A phenylalanine on a strand of the YjcQ protein from Bacilli lies at the centre of this site, followed by a lysine, a glycine and a loop aspartate. The design facing it is a helical minibinder of 78 residues.

Target sequence: MDKKKLRYAILKEVDKGNLLLDEKDFEVDQKNFDAQVKFLVEEGYLKGLFKGDGRLWFNEHTVRLTEAGEDYLSENSTFNKTYTGLKEIRDWLKL

Starting binder: MTASEQYEALFEELMEVVADADDDPSEEQVKRVVELYGQGSEVLATGLLSEKDLKEYTGQINAAFEFFMIQYARKLAQ

Here is the predicted structure of the unmutated complex.
């Protein structure tokens, strides 16, 4: 599983307005998903998630992409050429 | 300071308290969350916010309050 691709996909889905996300949406295991979400929050790319039960939770009312998160998407635009959304996410993460 | 700026400061602090509490809210944190929710609700009631902002901010503050109270209820049930 490519960590940078998963990070990009998470931020891109939030940018598109998909704010209720978990590991099942990305067809990855919970441990890997939670690790990338934690990275994105700690680096200041995402905010508004709730911390509880040993993980970070998305919420449709509070989650947003920060300016830094928008910049990250712009700086990693090469993934944009191949990323087609969640429908083919498993195959995209393997490329 | 505008009503939006006042609300945003209160909400930011509310989110910090909720995050700090995690799954082990203290009585002090409960009191603070209730206070911030009340203060935020007062800003929402001023009539100084657009309908769009009022709806958005109401959803945000209610979501944070509800999440916190669920964590507190779970702690009390242990």
């Amino acid at each position: 599983m490519d960590k940078k691709k998963l990070r990009y996909a998470i931020l891109k889905e939030v940018d598109k307005g998909n704010l209720l996300l978990d590991e099942k949406d990305f067809e990855v295991d919970q441990k890997n998903f939670d690790a990338q979400v934690k990275f994105l929050v700690e680096e200041g790319y995402l905010k508004g998630l709730f911390k509880g039960d040993g993980r970070l939770w998305f919420n449709e009312h509070t989650v947003r992409l920060t300016e830094a998160g928008e910049d990250y998407l712009s700086e990693n635009s090469t993934f944009n050429k191949t990323y087609t959304g969640l429908k083919e996410i498993r195959d995209w993460l393997k490329l | 300071m505008t009503a939006s700026e006042q609300y945003e400061a209160l909400f930011e602090e509310l989110m910090e308290v909720v995050a700090d509490a995690d799954d082990d809210p203290s009585e002090e944190q409960v009191k603070r969350v209730v206070e911030l929710y009340g203060q935020g609700s007062e800003v929402l009631a001023t009539g100084l916010l657009s309908e769009k902002d009022l709806k958005e901010y109401t959803g945000q503050i209610n979501a944070a309050f509800e999440f916190f109270m669920i964590q507190y209820a779970r702690k009390l049930a242990q």

At the start, target Phe50 is surrounded by Met15 and Val18 from the binder's first helix and by Ala63, Ala64 and Phe67 from its third. Binder Asp22 forms a salt bridge with target Lys51, as does binder Arg74 with target Asp53. All structures and outcomes here are computed, with no experimental confirmation.

Trial 1 changes Arg74 to Lys in the binder's third helix, and the predicted consequence for complex formation is a gain. Both side chains form a salt bridge with target Asp53. Lysine is shorter and has a more concentrated charge, which may suit the spacing, but the contacts alone do not explain the difference. Lys74 is carried forward in the running best.

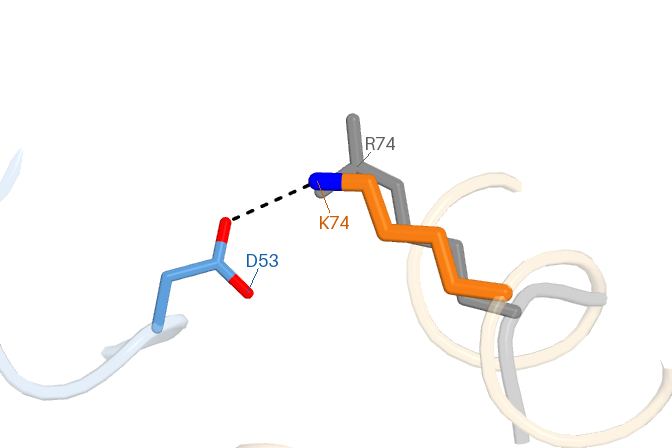
Arg74 to Lys beside target Asp53, with the old side chain in gray, the new one in orange and the target in blue. Each close-up shows one of several predicted models, with close polar atoms joined by dashes; the text counts only contacts that most of the models share.

Trial 2 is Phe67 to Leu, also in the third helix. Computed verdict: a severely impaired binder. The phenylalanine rests against target Phe50, Lys51 and Trp57, whereas the leucine variant cannot be placed reliably on the target. Leucine is hydrophobic too, so the likely deficit is the reach and flat face of the ring. Phe67 stays.

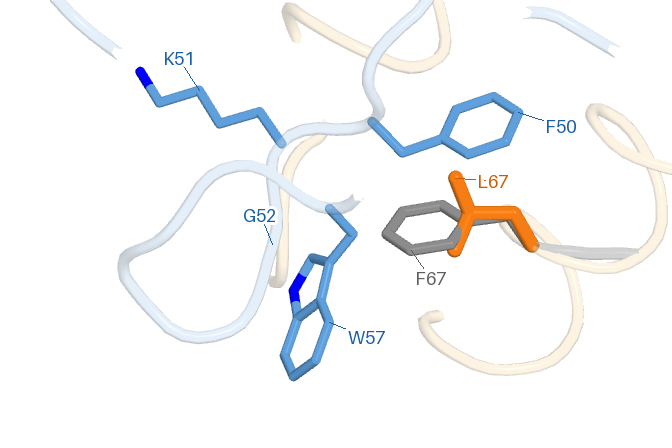
Phe67 to Leu, overlaid on the earlier design's pose, with target Phe50, Lys51, Gly52 and Trp57.

Trial 3 checks Asp22 to His in silico, and this mutation in the binder's loop looks like a downgrade. Histidine still lies against target Lys51, but the salt bridge is gone. Neighbouring binder Asp23 also loses the hold it has in the running best: packing against target Gly52 and a hydrogen bond to the Asp53 backbone. Asp22, which may help position the loop, is kept.

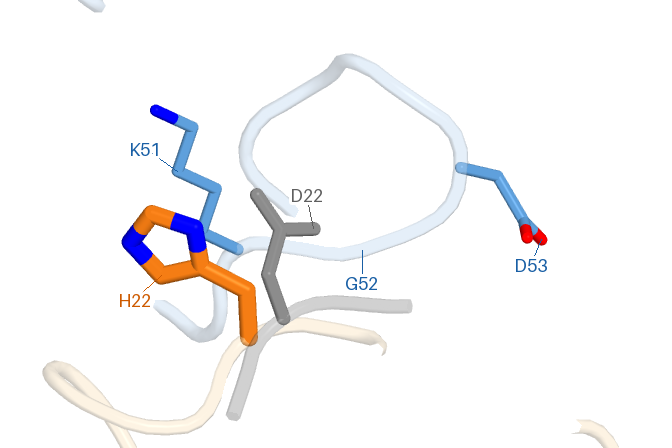
Asp22 to His, shown with target Lys51, Gly52 and Asp53.

In trial 4, one would expect the Asp23 to Glu variant to bind far more weakly than the running best. Aspartate fits against target Gly52 and hydrogen-bonds to the backbone of Asp53, despite their shared negative charge. Glutamate only grazes Asp53 and Gly54, and binder Gln60 loses contact with target Thr62. With charge unchanged, the extra methylene probably spoils a close fit. The mutation is dropped.

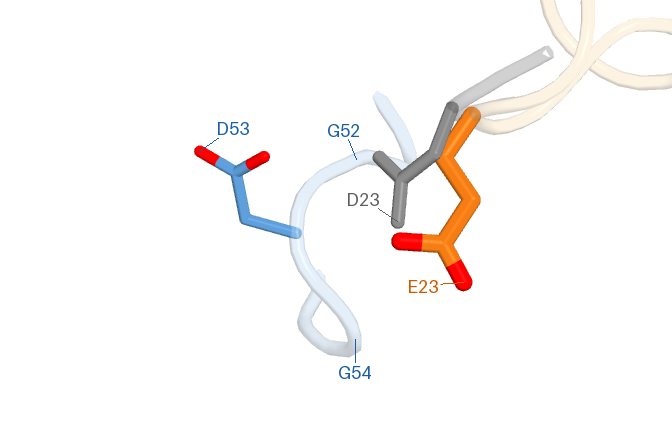
Asp23 to Glu next to target Gly52, Asp53 and Gly54.

Trial 5 takes Asp22 to Glu, with a predicted loss for complex formation. Both the packing and the salt bridge with target Lys51 survive, but binder Gln60 parts from target Thr62 and binder Ala63 from target Phe50. One reading is that the longer acid preserves its charge pair by shifting the binder. Asp22 remains.

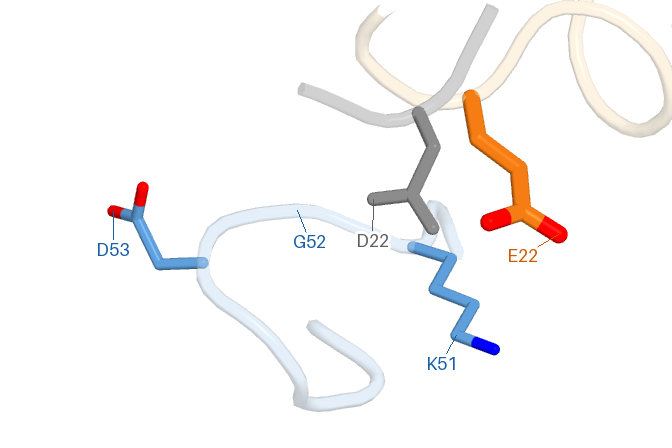
Asp22 to Glu alongside target Lys51, Gly52 and Asp53.

Trial 6 covers Gln60 to Arg in the third helix, and the modelled verdict is an impaired binder. Arginine touches target Thr62 as glutamine does, but brings a positive charge close to target Arg64. Binder Asp23 also comes away from target Gly52. Repulsion between the arginines is a plausible cause, and Gln60 is retained.

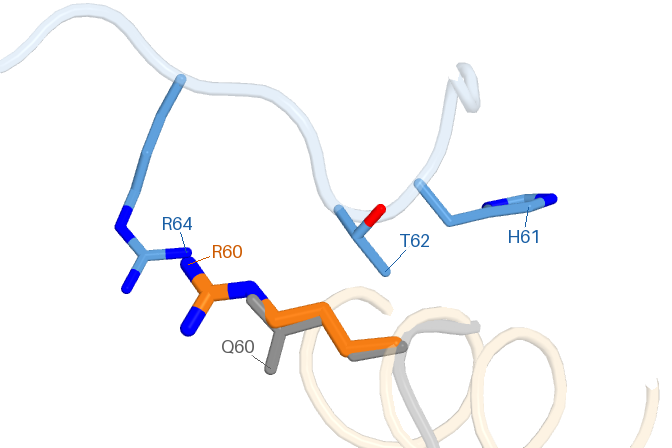
Gln60 to Arg with target His61, Thr62 and Arg64.

Trial 7 tests Ala64 to Leu, which in silico looks like a large downgrade. This third-helix alanine sits directly against target Phe50, and with leucine no dependable bound arrangement emerges. A methyl group lets a helix approach an aromatic ring closely, and the larger, branched side chain probably has no room. Ala64 stays.

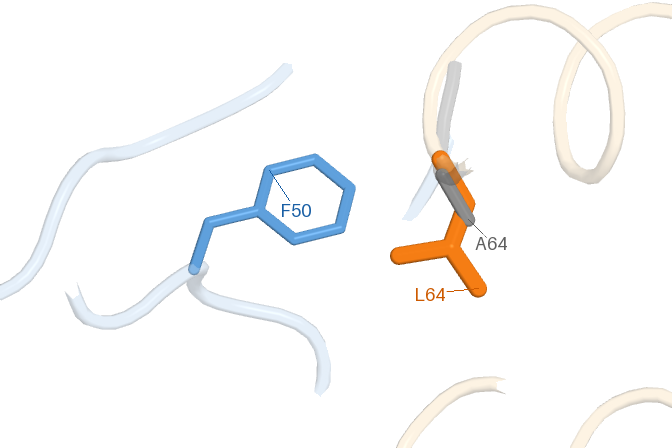
Ala64 to Leu, superimposed on the earlier design's pose, with target Phe50.

For trial 8, Gln71 to Arg in the third helix, one would expect tighter binding than with the running best. Glutamine only brushes target Gly52 and Asp53, while arginine forms a salt bridge with Asp53. It sits about a helical turn from binder Lys74, so both can address the same acid, and the added attraction likely accounts for the gain. Arg71 joins Lys74 in the running best.

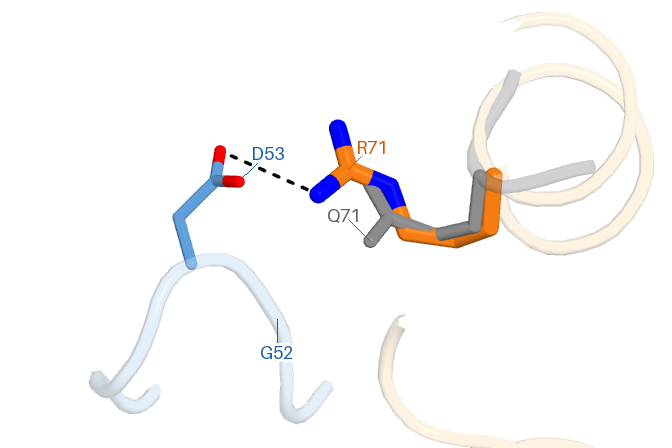
Gln71 to Arg near target Gly52 and Asp53.

Trial 9 changes Ala19 to Trp in the first helix, and the computed effect on complex formation is a gain. Alanine scarcely reaches target Lys51, but the indole lies against both Lys51 and Leu56. Covering the lysine's aliphatic stem and the nearby leucine seems to outweigh the loss of contact between binder Ala63 and target Phe50. The running best now carries Trp19, Arg71 and Lys74.

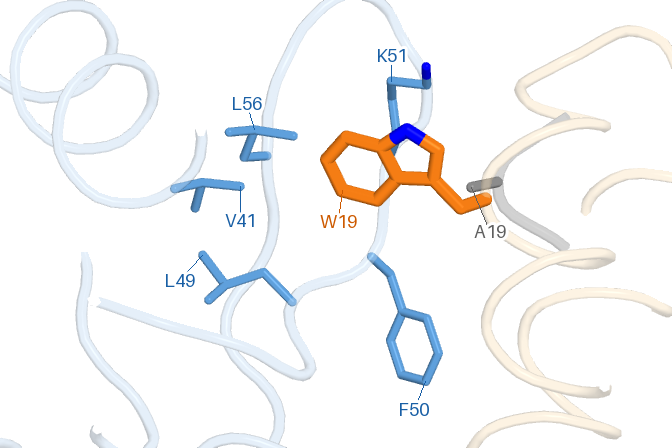
Ala19 to Trp among target Val41, Leu49, Phe50, Lys51 and Leu56.

Trial 10 is Arg71 to His. Predicted verdict: an equivalent binder. The salt bridge with target Asp53 gives way to packing against Gly52, and binder Ala63 regains its contact with target Phe50. The new packing may offset the missing charge pair, suggesting that this position can contribute in more than one way. Arg71 is kept.

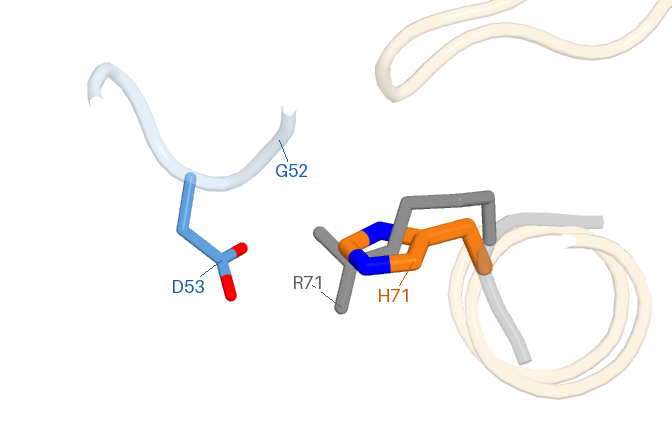
Arg71 to His beside target Gly52 and Asp53.

Trial 11 checks Phe67 to His in silico, and it looks like a wash. Histidine stays against target Phe50 and trades the packing with Lys51 and Trp57 for a hydrogen bond to the Lys51 backbone. Binder Arg71 also settles against target Gly52. A smaller ring appears adequate when it brings a polar contact, but the running best keeps Phe67.

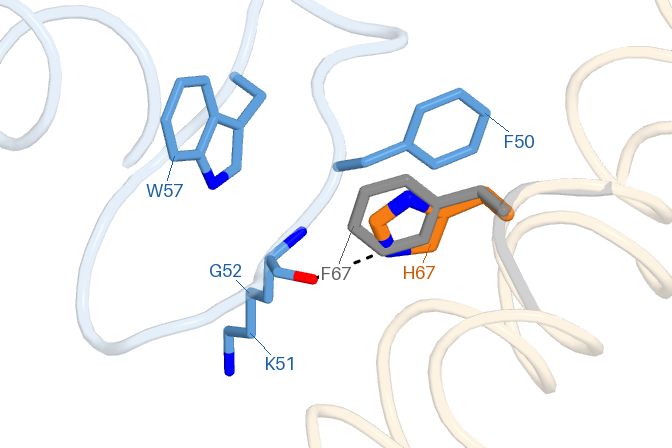
Phe67 to His with target Phe50, Lys51, Gly52 and Trp57.

In trial 12, the Lys74 to Tyr variant is expected to bind about as tightly as the running best. The lysine's salt bridge to target Asp53 disappears, and tyrosine finds no stable contact in its place. Possibly binder Arg71, already paired with that aspartate, makes further positive charge dispensable. Lys74 remains.

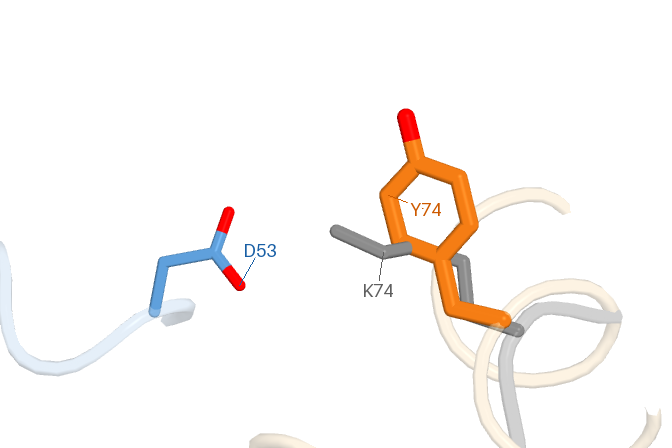
Lys74 to Tyr, shown with target Asp53.

Trial 13 takes Asp22 to Leu, and the predicted consequence is a large loss for complex formation. In the current running best, the aspartate leans on target Lys51 without a clear salt bridge. The leucine variant has no trustworthy pose, so its contacts cannot be read. Together with the histidine and glutamate results, this suggests that the loop needs a side chain both short and polar here. Leucine is discarded.

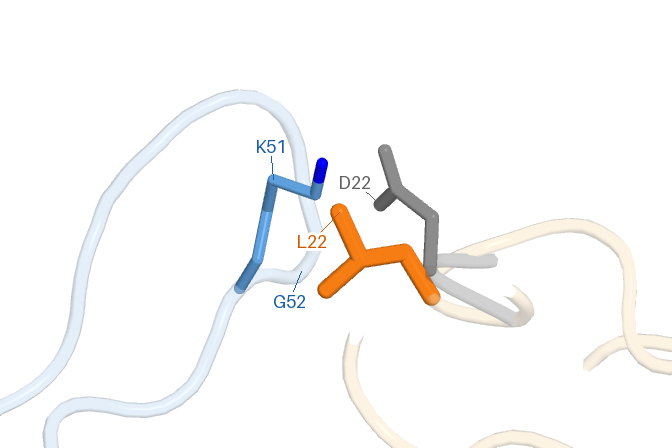
Asp22 to Leu, placed on the earlier design's pose, with target Lys51 and Gly52.

Trial 14 covers Val18 to Ile in the first helix, and the computed verdict is a comparable binder. Either residue touches target Phe50. Both are hydrophobic and beta-branched, and the extra carbon seems to be accommodated without reaching anything new. Val18 stays.

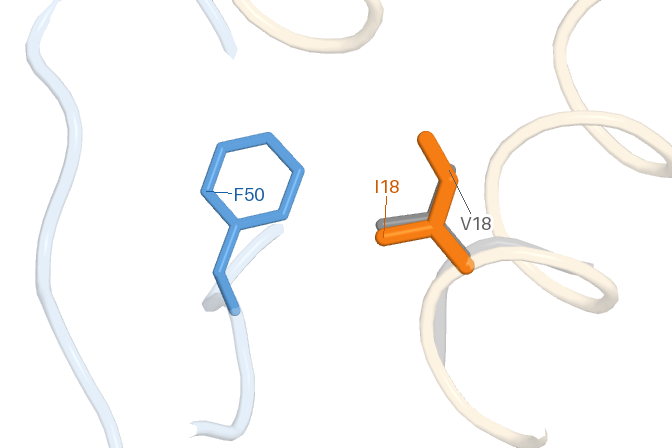
Val18 to Ile next to target Phe50.

Trial 15 tests Phe67 to Tyr, which makes little difference in silico. The ring still meets target Phe50 and Lys51, and a hydrogen bond to the Lys51 backbone appears while the Trp57 contact drops out. As with histidine, the polar gain and the packing loss may roughly cancel. The running best is unchanged.

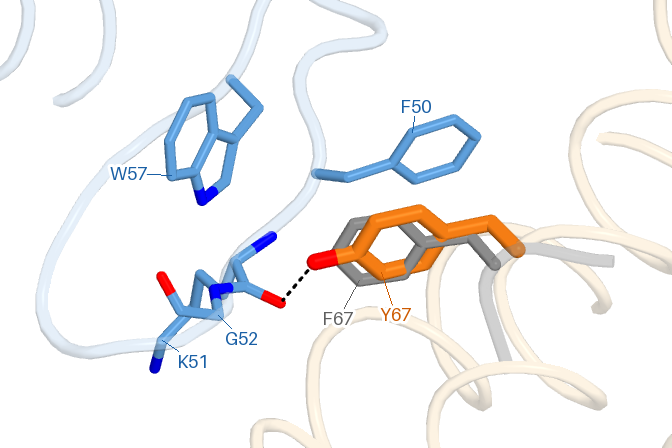
Phe67 to Tyr among target Phe50, Lys51, Gly52 and Trp57.

For trial 16, Glu56 to Val in the binder's third helix, one would expect much the same affinity as the running best. Neither side chain makes a lasting contact with the target, which probably explains why exchanging an acid for a hydrophobic group matters so little. The binder keeps Glu56.

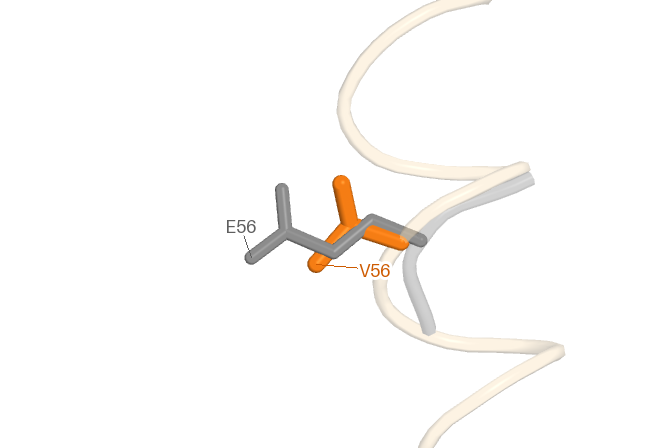
Glu56 to Val on the binder, with no target residue near enough to draw.

Trial 17 changes Phe67 to Trp, with no appreciable difference predicted for complex formation. Tryptophan preserves the packing against target Phe50, Lys51 and Trp57 and adds a hydrogen bond to the Lys51 backbone, while binder Arg71 picks up target Gly52. There is evidently room for a larger ring, though the contacts do not explain why these additions bring no benefit. Phe67 is retained.

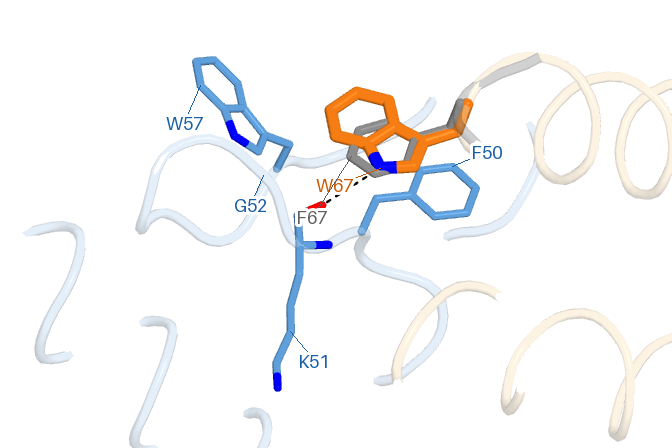
Phe67 to Trp alongside target Phe50, Lys51, Gly52 and Trp57.

Trial 18 is Phe11 to Tyr in the first helix. Modelled verdict: an equivalent binder. Phenylalanine rests on target Thr62, whereas tyrosine only skims it. Since loosening this contact has little effect, it is probably a minor part of the interface. Phe11 stays.

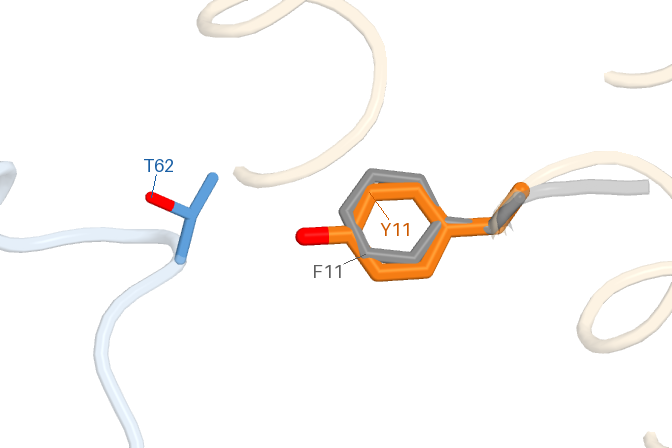
Phe11 to Tyr beside target Thr62.

Trial 19 checks Phe67 to Leu again, now with Trp19 and Arg71 present, and in silico it looks like a severe downgrade. Leucine touches target Phe50 but misses Lys51 and Trp57. Binder Asp23 loses target Gly52 and its hydrogen bond to the Asp53 backbone, and binder Arg71 loses its salt bridge. New hydrogen bonds, from the Trp19 backbone to target Lys51 and from Arg71 to that lysine's backbone, do not make up the difference. The ring seems to hold the surrounding interface in register, and Phe67 is kept.

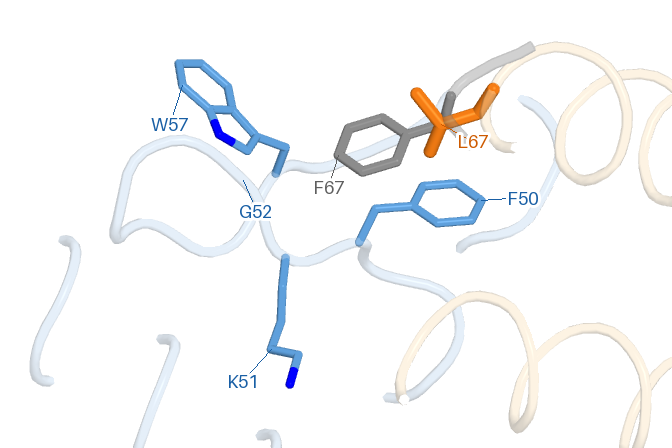
Phe67 to Leu with target Phe50, Lys51, Gly52 and Trp57.

The best design overall comes from trial 9 and combines Ala19 to Trp, Gln71 to Arg and Arg74 to Lys. It is predicted to bind far better than the starting design, and its interface is modelled with confidence.

Final binder: MTASEQYEALFEELMEVVWDADDDPSEEQVKRVVELYGQGSEVLATGLLSEKDLKEYTGQINAAFEFFMIRYAKKLAQ

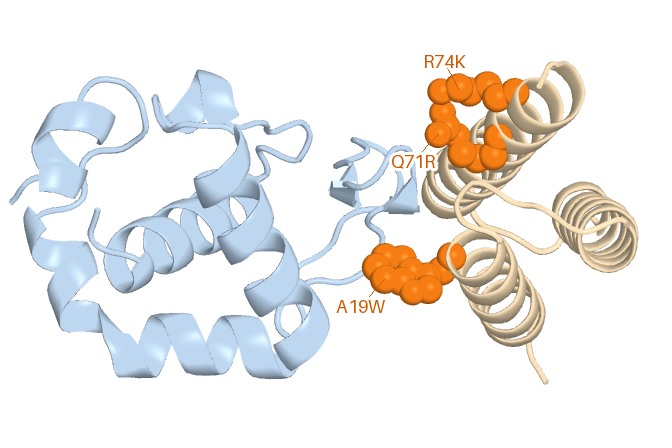
The whole final complex, with the target in pale blue, the binder in pale orange and the mutated side chains Trp19, Arg71 and Lys74 as orange spheres.

The predictions favor a binder that fits closely along the target from Phe50 to Asp53. Binder position 67 needs an aromatic ring: phenylalanine, histidine, tyrosine and tryptophan serve about equally, while leucine fares far worse in both backgrounds tried. Around target Phe50, the favored arrangement has a small alanine at binder position 64 and valine or isoleucine at 18. Binder Met15 and Ala63 also line the interface but are untested. Tryptophan at 19 improves on alanine, apparently by covering target Lys51 and Leu56.

In the binder's loop, the predictions favor aspartate at both 22 and 23, where even glutamate is a setback. Target Asp53 is well served by arginine at binder position 71, although histidine does about as well with different contacts. Lysine improves on arginine at 74, but with Trp19 and Arg71 in place its charge appears optional. The mutations tried at binder positions 11 and 56 make little difference. For predicted binding, the things to avoid are losing the ring at 67, adding bulk at 64, replacing either loop aspartate with a longer or hydrophobic residue, and placing a positive charge at 60, next to target Arg64.